Designing a minibinder for a bacterial HTH tetR-type domain-containing protein

Target sequence: MAANESVTEPQRLTPKGRATRDRIVATAAQLMYDHGVAGTSLGDVQKAAGVGASQVYHYFEDKESLIRAVIAYRIHALLTTLGGLDSMEGLRAWRDLLVGTLGQRNCAGGCPVGSLVGELAEPFPECRADLADGFDQWETAIRVGLQAMYDRGDLRRKARPDRLATALLAAVEGGIMLAQVRRDPAPLETALDEVLDRIEDLRPRRAPARQ

Starting binder: MAFAQFSEEERRIAQALADRWAEAHGLPKPQLDVDDDDQAEDLLSFVAQEGPSPEDKAQAQRLLDKLRRLRR

Predicted starting complex, target first:
């Protein structure tokens, strides 16, 4: 489901006000990624975004409302980058992109969305709900691609796109987390390749030399 | 749709802008779909706000302004 845009009232802002709000949110997202949510104060965001203290409070009643906007921002940015998941070639390209991006950062930082779960899910029920909705949307994007493969006959009828999508998302998140902890991309490669190999095994067999 | 009305060169520039932005933010490189105006607008907005250079931000803003005019 789409994020609830009315919670923060961004649609009632002038274009300049919206641009300022977006800059505050993007700045907060980066600081929280680099230093954690607990390690980022509203004052830090104010200074880094180049805004006055009253400007931050103009848009955000408290830190939690800013955190929820950061979650929405990270989810939206992630979903906007997803594409081409409706073919085996696209899935493998996505795997290579994820591993390559991780390697360029020496496995630092983790998933911009997934890294928020550990810090926020227990103390902040509304943030947990937002993150759950975001992962549901992410899983749905994967499922839609696999379903398209299934519908056109690129996967055998026994394939379960819903189960494969869950497994693939878990492989992404678990693989990134383990790669981050170990400073080694191999867990992500292994986890992704096991699921993709399963999907490959579910493709129809070509029979030009068989039967 | 409006993004489909961009020239091939403009679409190639938009793709390159999106690629550099995604890399700078640790995100997978997006595949721009010529038939998805919402995606194009979102990515150009992200680049205009957080692109890795002033040149990328300015170029993304010009393309974003064009896209918005075509979507009216």
């Amino acid at each position: 489901m789409a994020a609830n845009e009315s919670v923060t009232e961004p649609q009632r802002l002038t274009p300049k006000g919206r641009a300022t709000r977006d800059r505050i949110v993007a700045t907060a997202a980066q600081l929280m990624y680099d230093h954690g949510v607990a390690g980022t104060s509203l004052g830090d965001v104010q200074k880094a975004a180049g805004v006055g203290a009253s400007q931050v409070y103009h848009y955000f009643e408290d830190k939690e409302s800013l955190i929820r906007a950061v979650i929405a921002y990270r989810i939206h940015a992630l979903l906007t980058t997803l594409g081409g998941l409706d073919s085996m070639e696209g899935l493998r390209a996505w795997r290579d992109l994820l591993v390559g991006t991780l390697g360029q950062r020496n496995c630092a930082g983790g998933c911009p969305v997934g890294s928020l779960v550990g810090e926020l899910a227990e103390p902040f029920p509304e943030c947990r709900a937002d993150l759950a909705d975001g992962f549901d949307q992410w899983e749905t994007a994967i499922r839609v691609g696999l379903q398209a493969m299934y519908d056109r006959g690129d996967l055998r009828r026994k394939a379960r796109p819903d189960r494969l999508a869950t497994a693939l998302l878990a492989a992404v998140e678990g693989g990134i987390m383990l790669a981050q902890v170990r400073r080694d991309p191999a867990p992500l490669e292994t986890a992704l390749d096991e699921v993709l190999d399963r999907i490959e095994d579910l493709r129809p067999r070509r029979a030009p030399a068989r039967q | 749709m409006a993004f489909a009305q961009f020239s091939e060169e403009e679409r190639r520039i938009a793709q390159a802008l999106a690629d550099r932005w995604a890399e700078a933010h640790g995100l997978p490189k997006p595949q721009l779909d010529v038939d998805d105006d919402d995606q194009a607008e979102d990515l150009l907005s992200f680049v205009a706000q957080e692109g890795p250079s002033p040149e990328d931000k300015a170029q993304a803003q010009r393309l974003l302004d064009k896209l918005r005019r075509l979507r009216r």

The site is mostly helical. It includes nonpolar target residues such as Leu78, Trp94 and Leu98, along with polar ones such as Arg74, His76 and Thr81. The starting binder has no reliably predicted position on it. All structures and binding effects here, however plausible, are computed rather than measured. Each variant makes swaps in the parent sequence, the best binder so far.

1. Problem: What does Glu23Leu, in the binder's first helix, do? Solution: It comes out ahead in the prediction and is kept. The binder now has a defined pose, with Leu23 against target Gln104 and Arg105. Leucine may suit the hydrocarbon stems of these long polar side chains.

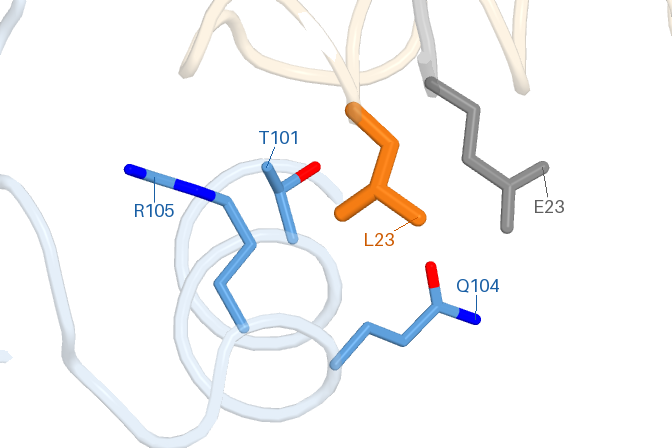
Glu23Leu (old side chain gray, new orange) with target Thr101, Gln104 and Arg105 (blue). In every panel, a dashed line is a polar contact in that particular model; the text follows the consensus of the predictions, so the two can differ.

2. Problem: How do Leu27Phe, in the loop after the first helix, and Glu50Val, in the second helix, fare? Solution: The variant scores below the parent sequence and is dropped. Leu27 lay against target Ala77, Leu78, Thr81 and Pro112, and Glu50 against target Ala26; now the pose is uncertain. The ring may be too bulky, but either swap could be responsible.

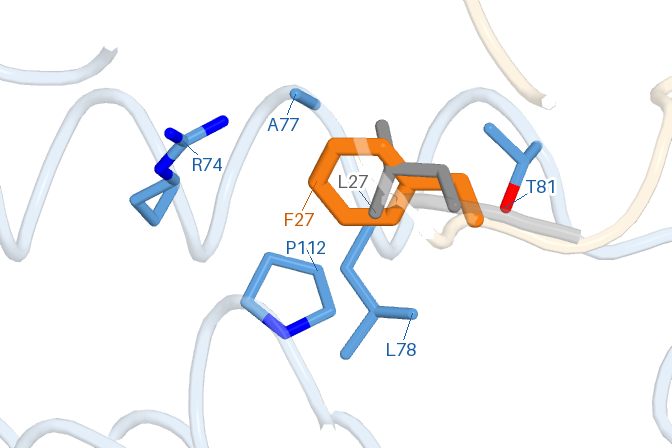
Leu27Phe with target Arg74, Ala77, Leu78, Thr81 and Pro112.

3. Problem: What about Leu27Asn alone? Solution: The modelled interaction gets much weaker, and Leu27 stays. No dependable pose remains. Asparagine is close to leucine in size, which suggests that this largely nonpolar patch dislikes its polar amide.

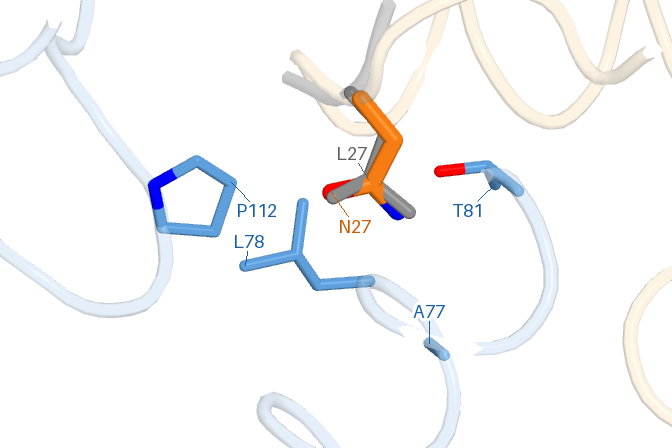
Leu27Asn with target Ala77, Leu78, Thr81 and Pro112.

4. Problem: What follows from Phe46Thr and Gln49Lys in the second helix? Solution: The variant is far less likely to bind, by the model, and is discarded. Phe46 covered target Tyr73, His76, Ala77 and Thr80, while Gln49 only grazed target Asp22. Removing the broad ring is the likelier reason the pose is lost, though the swaps are not separated.

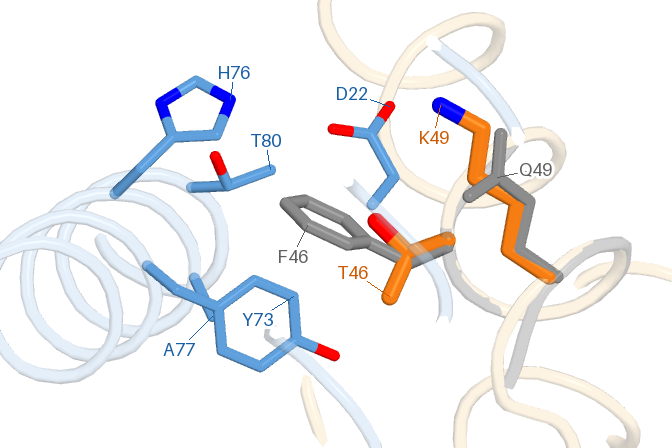
Phe46Thr and Gln49Lys, overlaid near target Asp22, Tyr73, His76, Ala77 and Thr80.

5. Problem: How do Leu43Glu and Glu50Phe, on that same helix, compare? Solution: They score far below the parent sequence and are dropped. Leu43 touched target Thr80 and Glu50 touched target Ala26, but the variant cannot be placed reliably. A partly buried charge, an oversized ring or both could explain this.

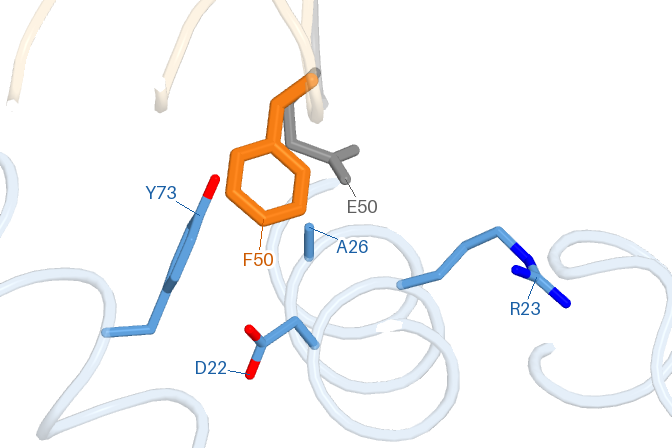
Glu50Phe, overlaid near target Asp22, Arg23, Ala26 and Tyr73.

6. Problem: What happens with Lys29Val in the loop plus Phe46Ala? Solution: This is expected to be a much weaker binder and is set aside. Lys29 rested on target Leu97 and hydrogen-bonded to target Gln104. Valine has no polar tip and alanine cannot span the surface under Phe46, so either may unsettle the pose.

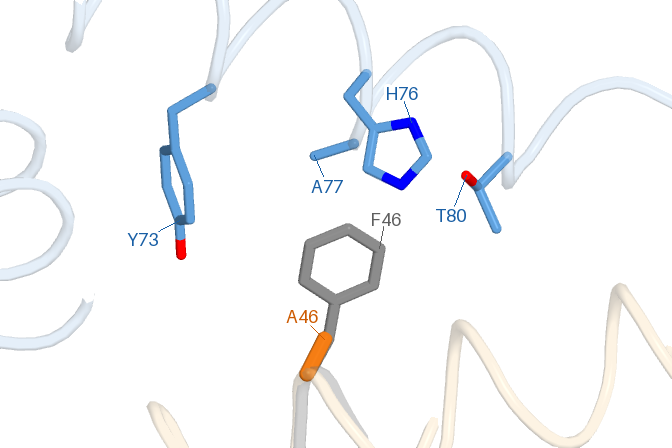
Phe46Ala, overlaid near target Tyr73, His76, Ala77 and Thr80.

7. Problem: What does Leu43His do alone? Solution: It comes out behind in the prediction and is not kept. Leucine sat against target Thr80, whereas histidine leaves the pose unresolved. Its polar ring may lack a partner in this arrangement.

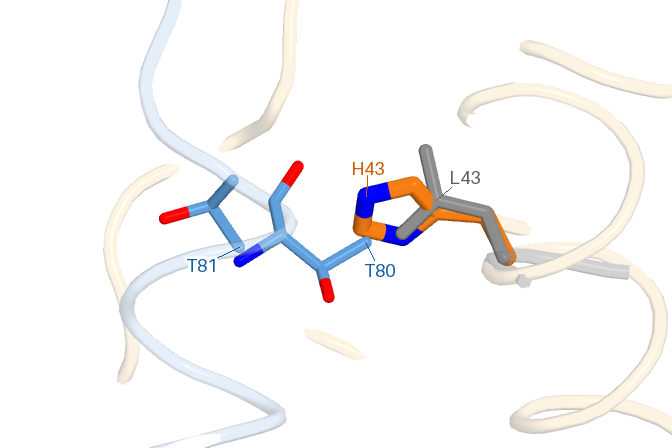
Leu43His, overlaid near target Thr80 and Thr81.

8. Problem: How do His25Phe and Gly26Leu, where the first helix meets the loop, fare? Solution: The modelled interaction gets stronger, and both are kept. The old residues only brushed the target. Phe25 now meets target Arg74 and Pro112, and Leu26 reaches target Thr101, Leu102, Gly110 and Ile176. Together they probably bury more nonpolar surface. Their neighbours shift too: Leu23 trades target Gln104 for Leu97, Pro28 trades target Leu98 for Leu82 and Trp94, and Leu27 leaves target Pro112.

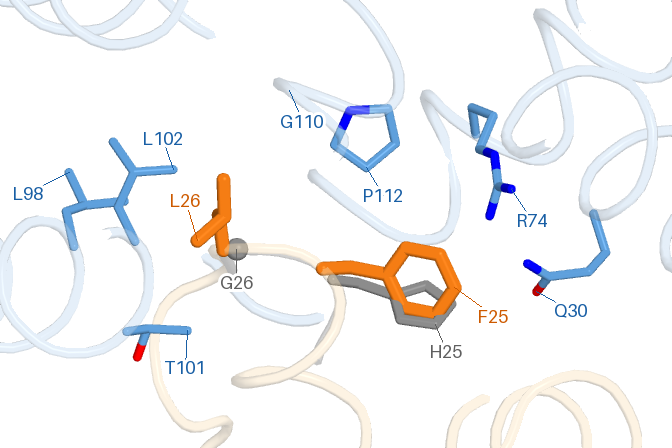
His25Phe and Gly26Leu, old binder overlaid, with target Arg74, Thr101, Leu102, Gly110 and Pro112.

9. Problem: What does Leu43His do in this parent sequence? Solution: It scores above the parent sequence and is adopted. His43 retains the contact with target Thr80 and adds a hydrogen bond to target Thr81, while Lys29 loosens from target Leu97. The swaps at 25 and 26 presumably reposition the binder, giving histidine a partner unavailable in variant 7.

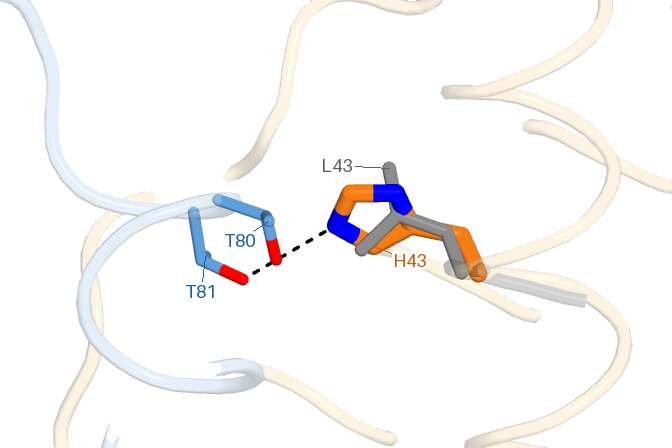
Leu43His with target Thr80 and Thr81.

10. Problem: What is the effect of Glu50Asp? Solution: The variant comes out far behind in the prediction, so Glu50 stays. Glutamate lay against target Tyr73, hydrogen-bonded to it and formed a salt bridge with target Arg74. Aspartate has the same charge but yields no settled pose, probably because it is one carbon shorter.

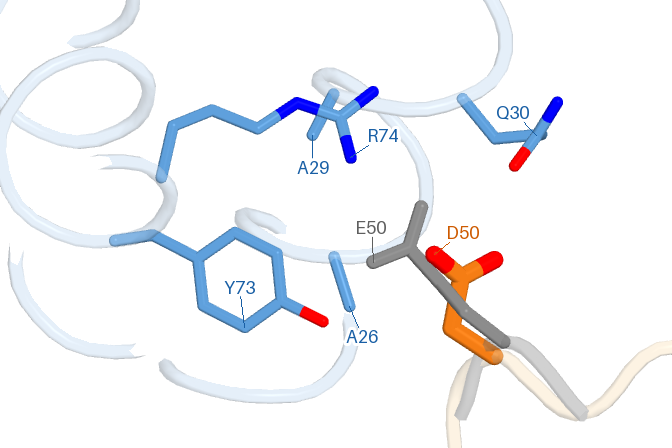
Glu50Asp with target Ala26, Gln30, Tyr73 and Arg74.

11. Problem: What comes of Leu23Glu with Pro52Ala, in the loop after the second helix? Solution: The variant is expected to be a stronger binder, and both swaps carry forward. Like leucine, the restored Glu23 contacts target Leu97, but it also touches and hydrogen-bonds to target Thr101. The Leu26 backbone gains a hydrogen bond to target Trp94. Glutamate may suit the shifted interface, although position 52, without lasting contact before or after, could contribute indirectly.

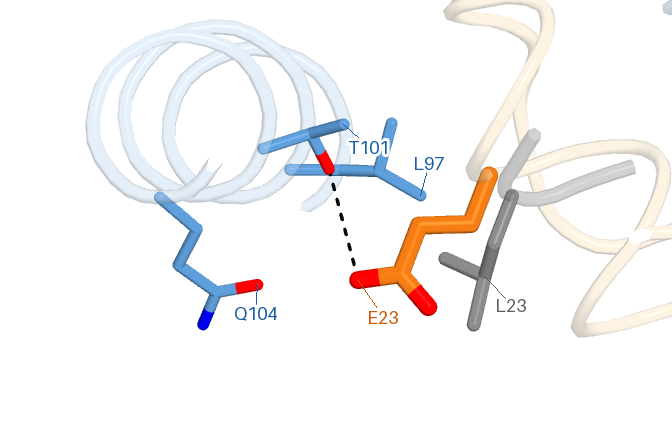
Leu23Glu with target Leu97, Thr101 and Gln104.

12. Problem: How do Glu23Arg, Leu26Ala and Phe46Tyr fare together? Solution: The modelled interaction gets far weaker, and none is kept. The swaps replace a hydrogen-bond partner of target Thr101, trim a leucine lying among target Leu98, Thr101, Leu102, Arg105 and Ile176, and add a hydroxyl to the ring on target Tyr73, His76 and Ala77. Any could account for the loss of a clear pose.

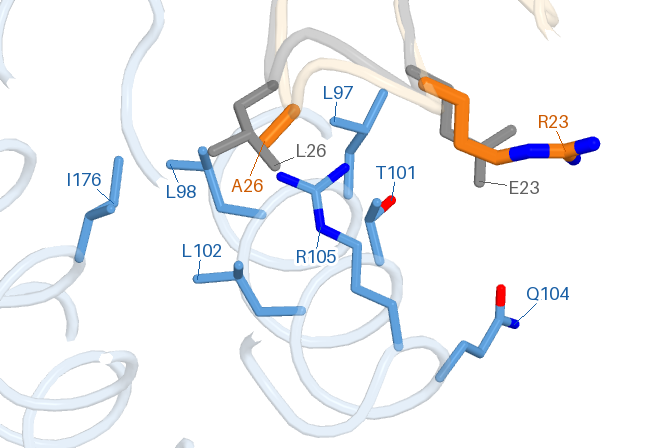
Glu23Arg and Leu26Ala, overlaid near target Leu97, Leu98, Thr101, Leu102 and Ile176.

13. Problem: What about Lys29Met with Lys57Arg, in the third helix? Solution: The pair scores far below the parent sequence and is dropped. Met29 settles against target Leu97, which lysine only skimmed, and position 57 has no persistent target contact either way. The contacts do not explain this result.

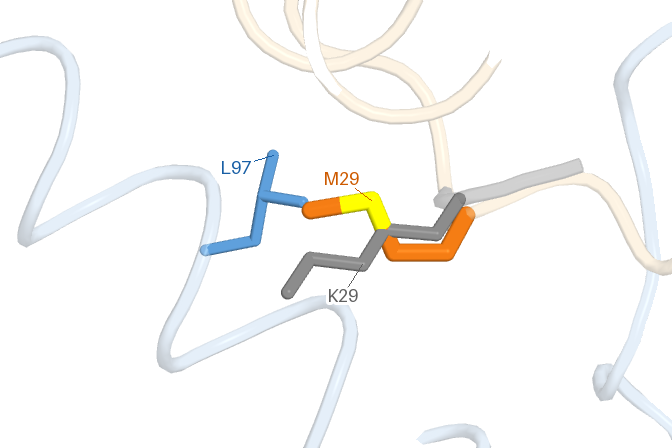
Lys29Met with target Leu97.

14. Problem: What if Lys29Met comes with Gln31Glu in the loop and Ala48Val in the second helix? Solution: This variant is more likely to bind, by the model, and becomes the parent sequence. Position 29 moves from grazing target Leu97 to resting on target Thr81. Target Gly83 gains a backbone-to-backbone hydrogen bond with binder Pro28 and a contact with binder Pro30. The loop may sit more snugly, but no single swap can be credited, even though positions 31 and 48 make no lasting contact before or after.

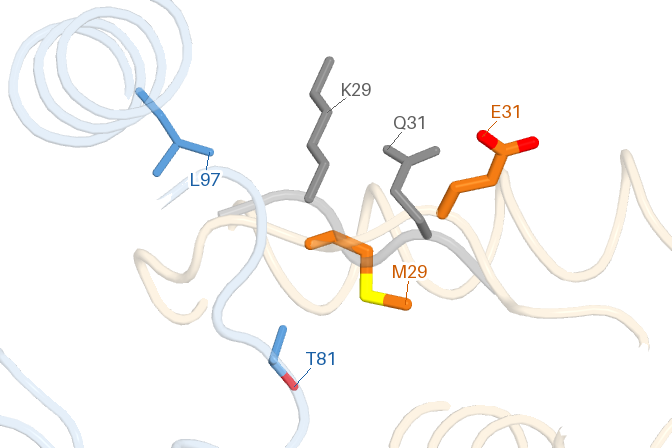
Lys29Met and Gln31Glu with target Thr81 and Leu97.

15. Problem: What does Asp42Gln, in the second helix, do? Solution: It comes out far behind in the prediction, and Asp42 stays. Aspartate touched and hydrogen-bonded to target His76; with glutamine the pose is uncertain. The longer, neutral side chain may miss the geometry or charge that this pairing needs.

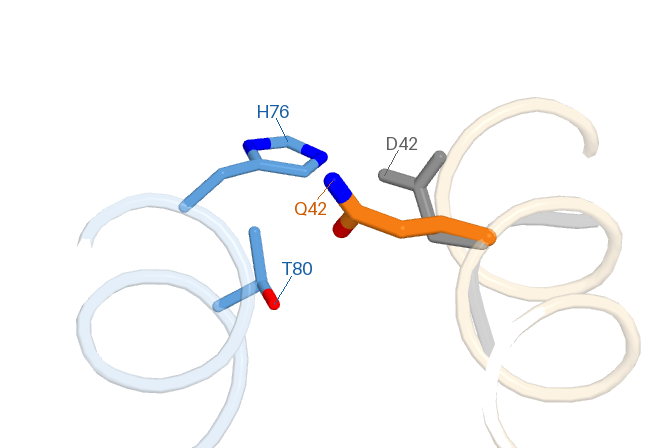
Asp42Gln, overlaid near target His76 and Thr80.

16. Problem: How do Phe25His and Pro28Leu fare? Solution: The variant is expected to be a much weaker binder and is discarded. Phe25 lay against target Tyr33 and Pro112, while Pro28 touched target Leu82 and Trp94 and hydrogen-bonded to target Gly83. No reliable pose survives, perhaps owing to a more polar ring, a more flexible loop or both.

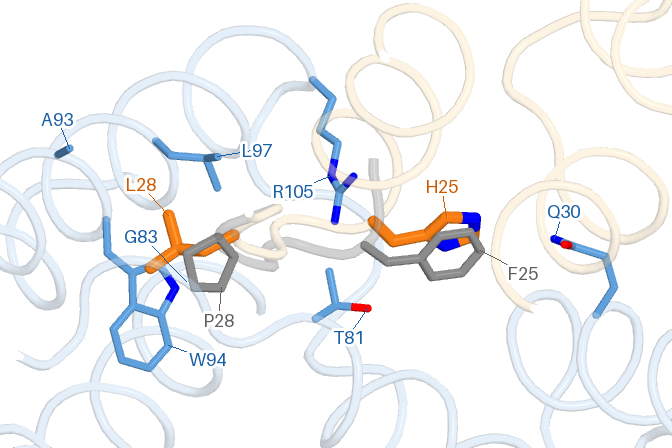
Phe25His and Pro28Leu, overlaid near target Gln30, Gly83, Trp94 and Leu97.

Variant 14 is the best overall, scoring far above the start with a confidently predicted interface. It carries His25Phe, Gly26Leu, Lys29Met, Gln31Glu, Leu43His, Ala48Val and Pro52Ala.

Final binder: MAFAQFSEEERRIAQALADRWAEAFLLPMPELDVDDDDQAEDHLSFVVQEGASPEDKAQAQRLLDKLRRLRR

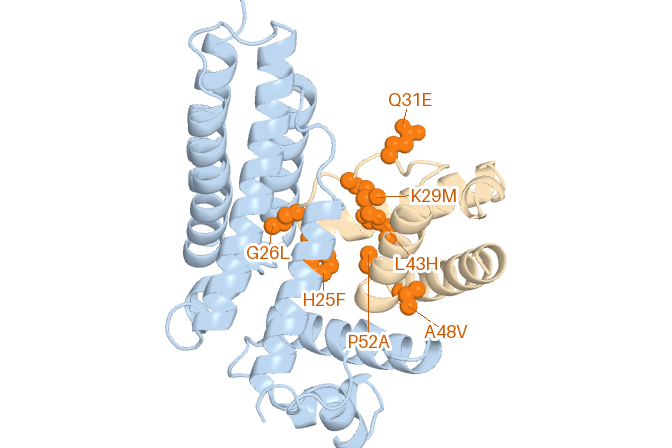
The final complex, target pale blue and binder pale orange, with side chains that differ from the start as orange spheres.

The predictions favor a binder with two contact regions. One is a nonpolar stretch: Phe25 against target Tyr33 and Pro112, Leu26 against target Leu98 and Leu102, Leu27 against target Leu78, and Pro28 against target Leu82 and Trp94. Backbone hydrogen bonds to target Gly83, Trp94 and Arg105 accompany it, and binder Trp21, Met29 and Pro30 gather around target Thr81.

The other is the second helix, where the model favors a phenyl ring at 46 over target Tyr73, His76 and Ala77, a short acid at 42 for target His76, and a longer acid at 50 for target Tyr73 and Arg74. Histidine at 43 is favored only once Phe25 and Leu26 are present. The predictions argue against a polar amide at 27, glutamine at 42 and shortening Glu50. Less certainly, since these swaps came with others, they also argue against replacing Phe25, Leu26, Pro28 or Phe46.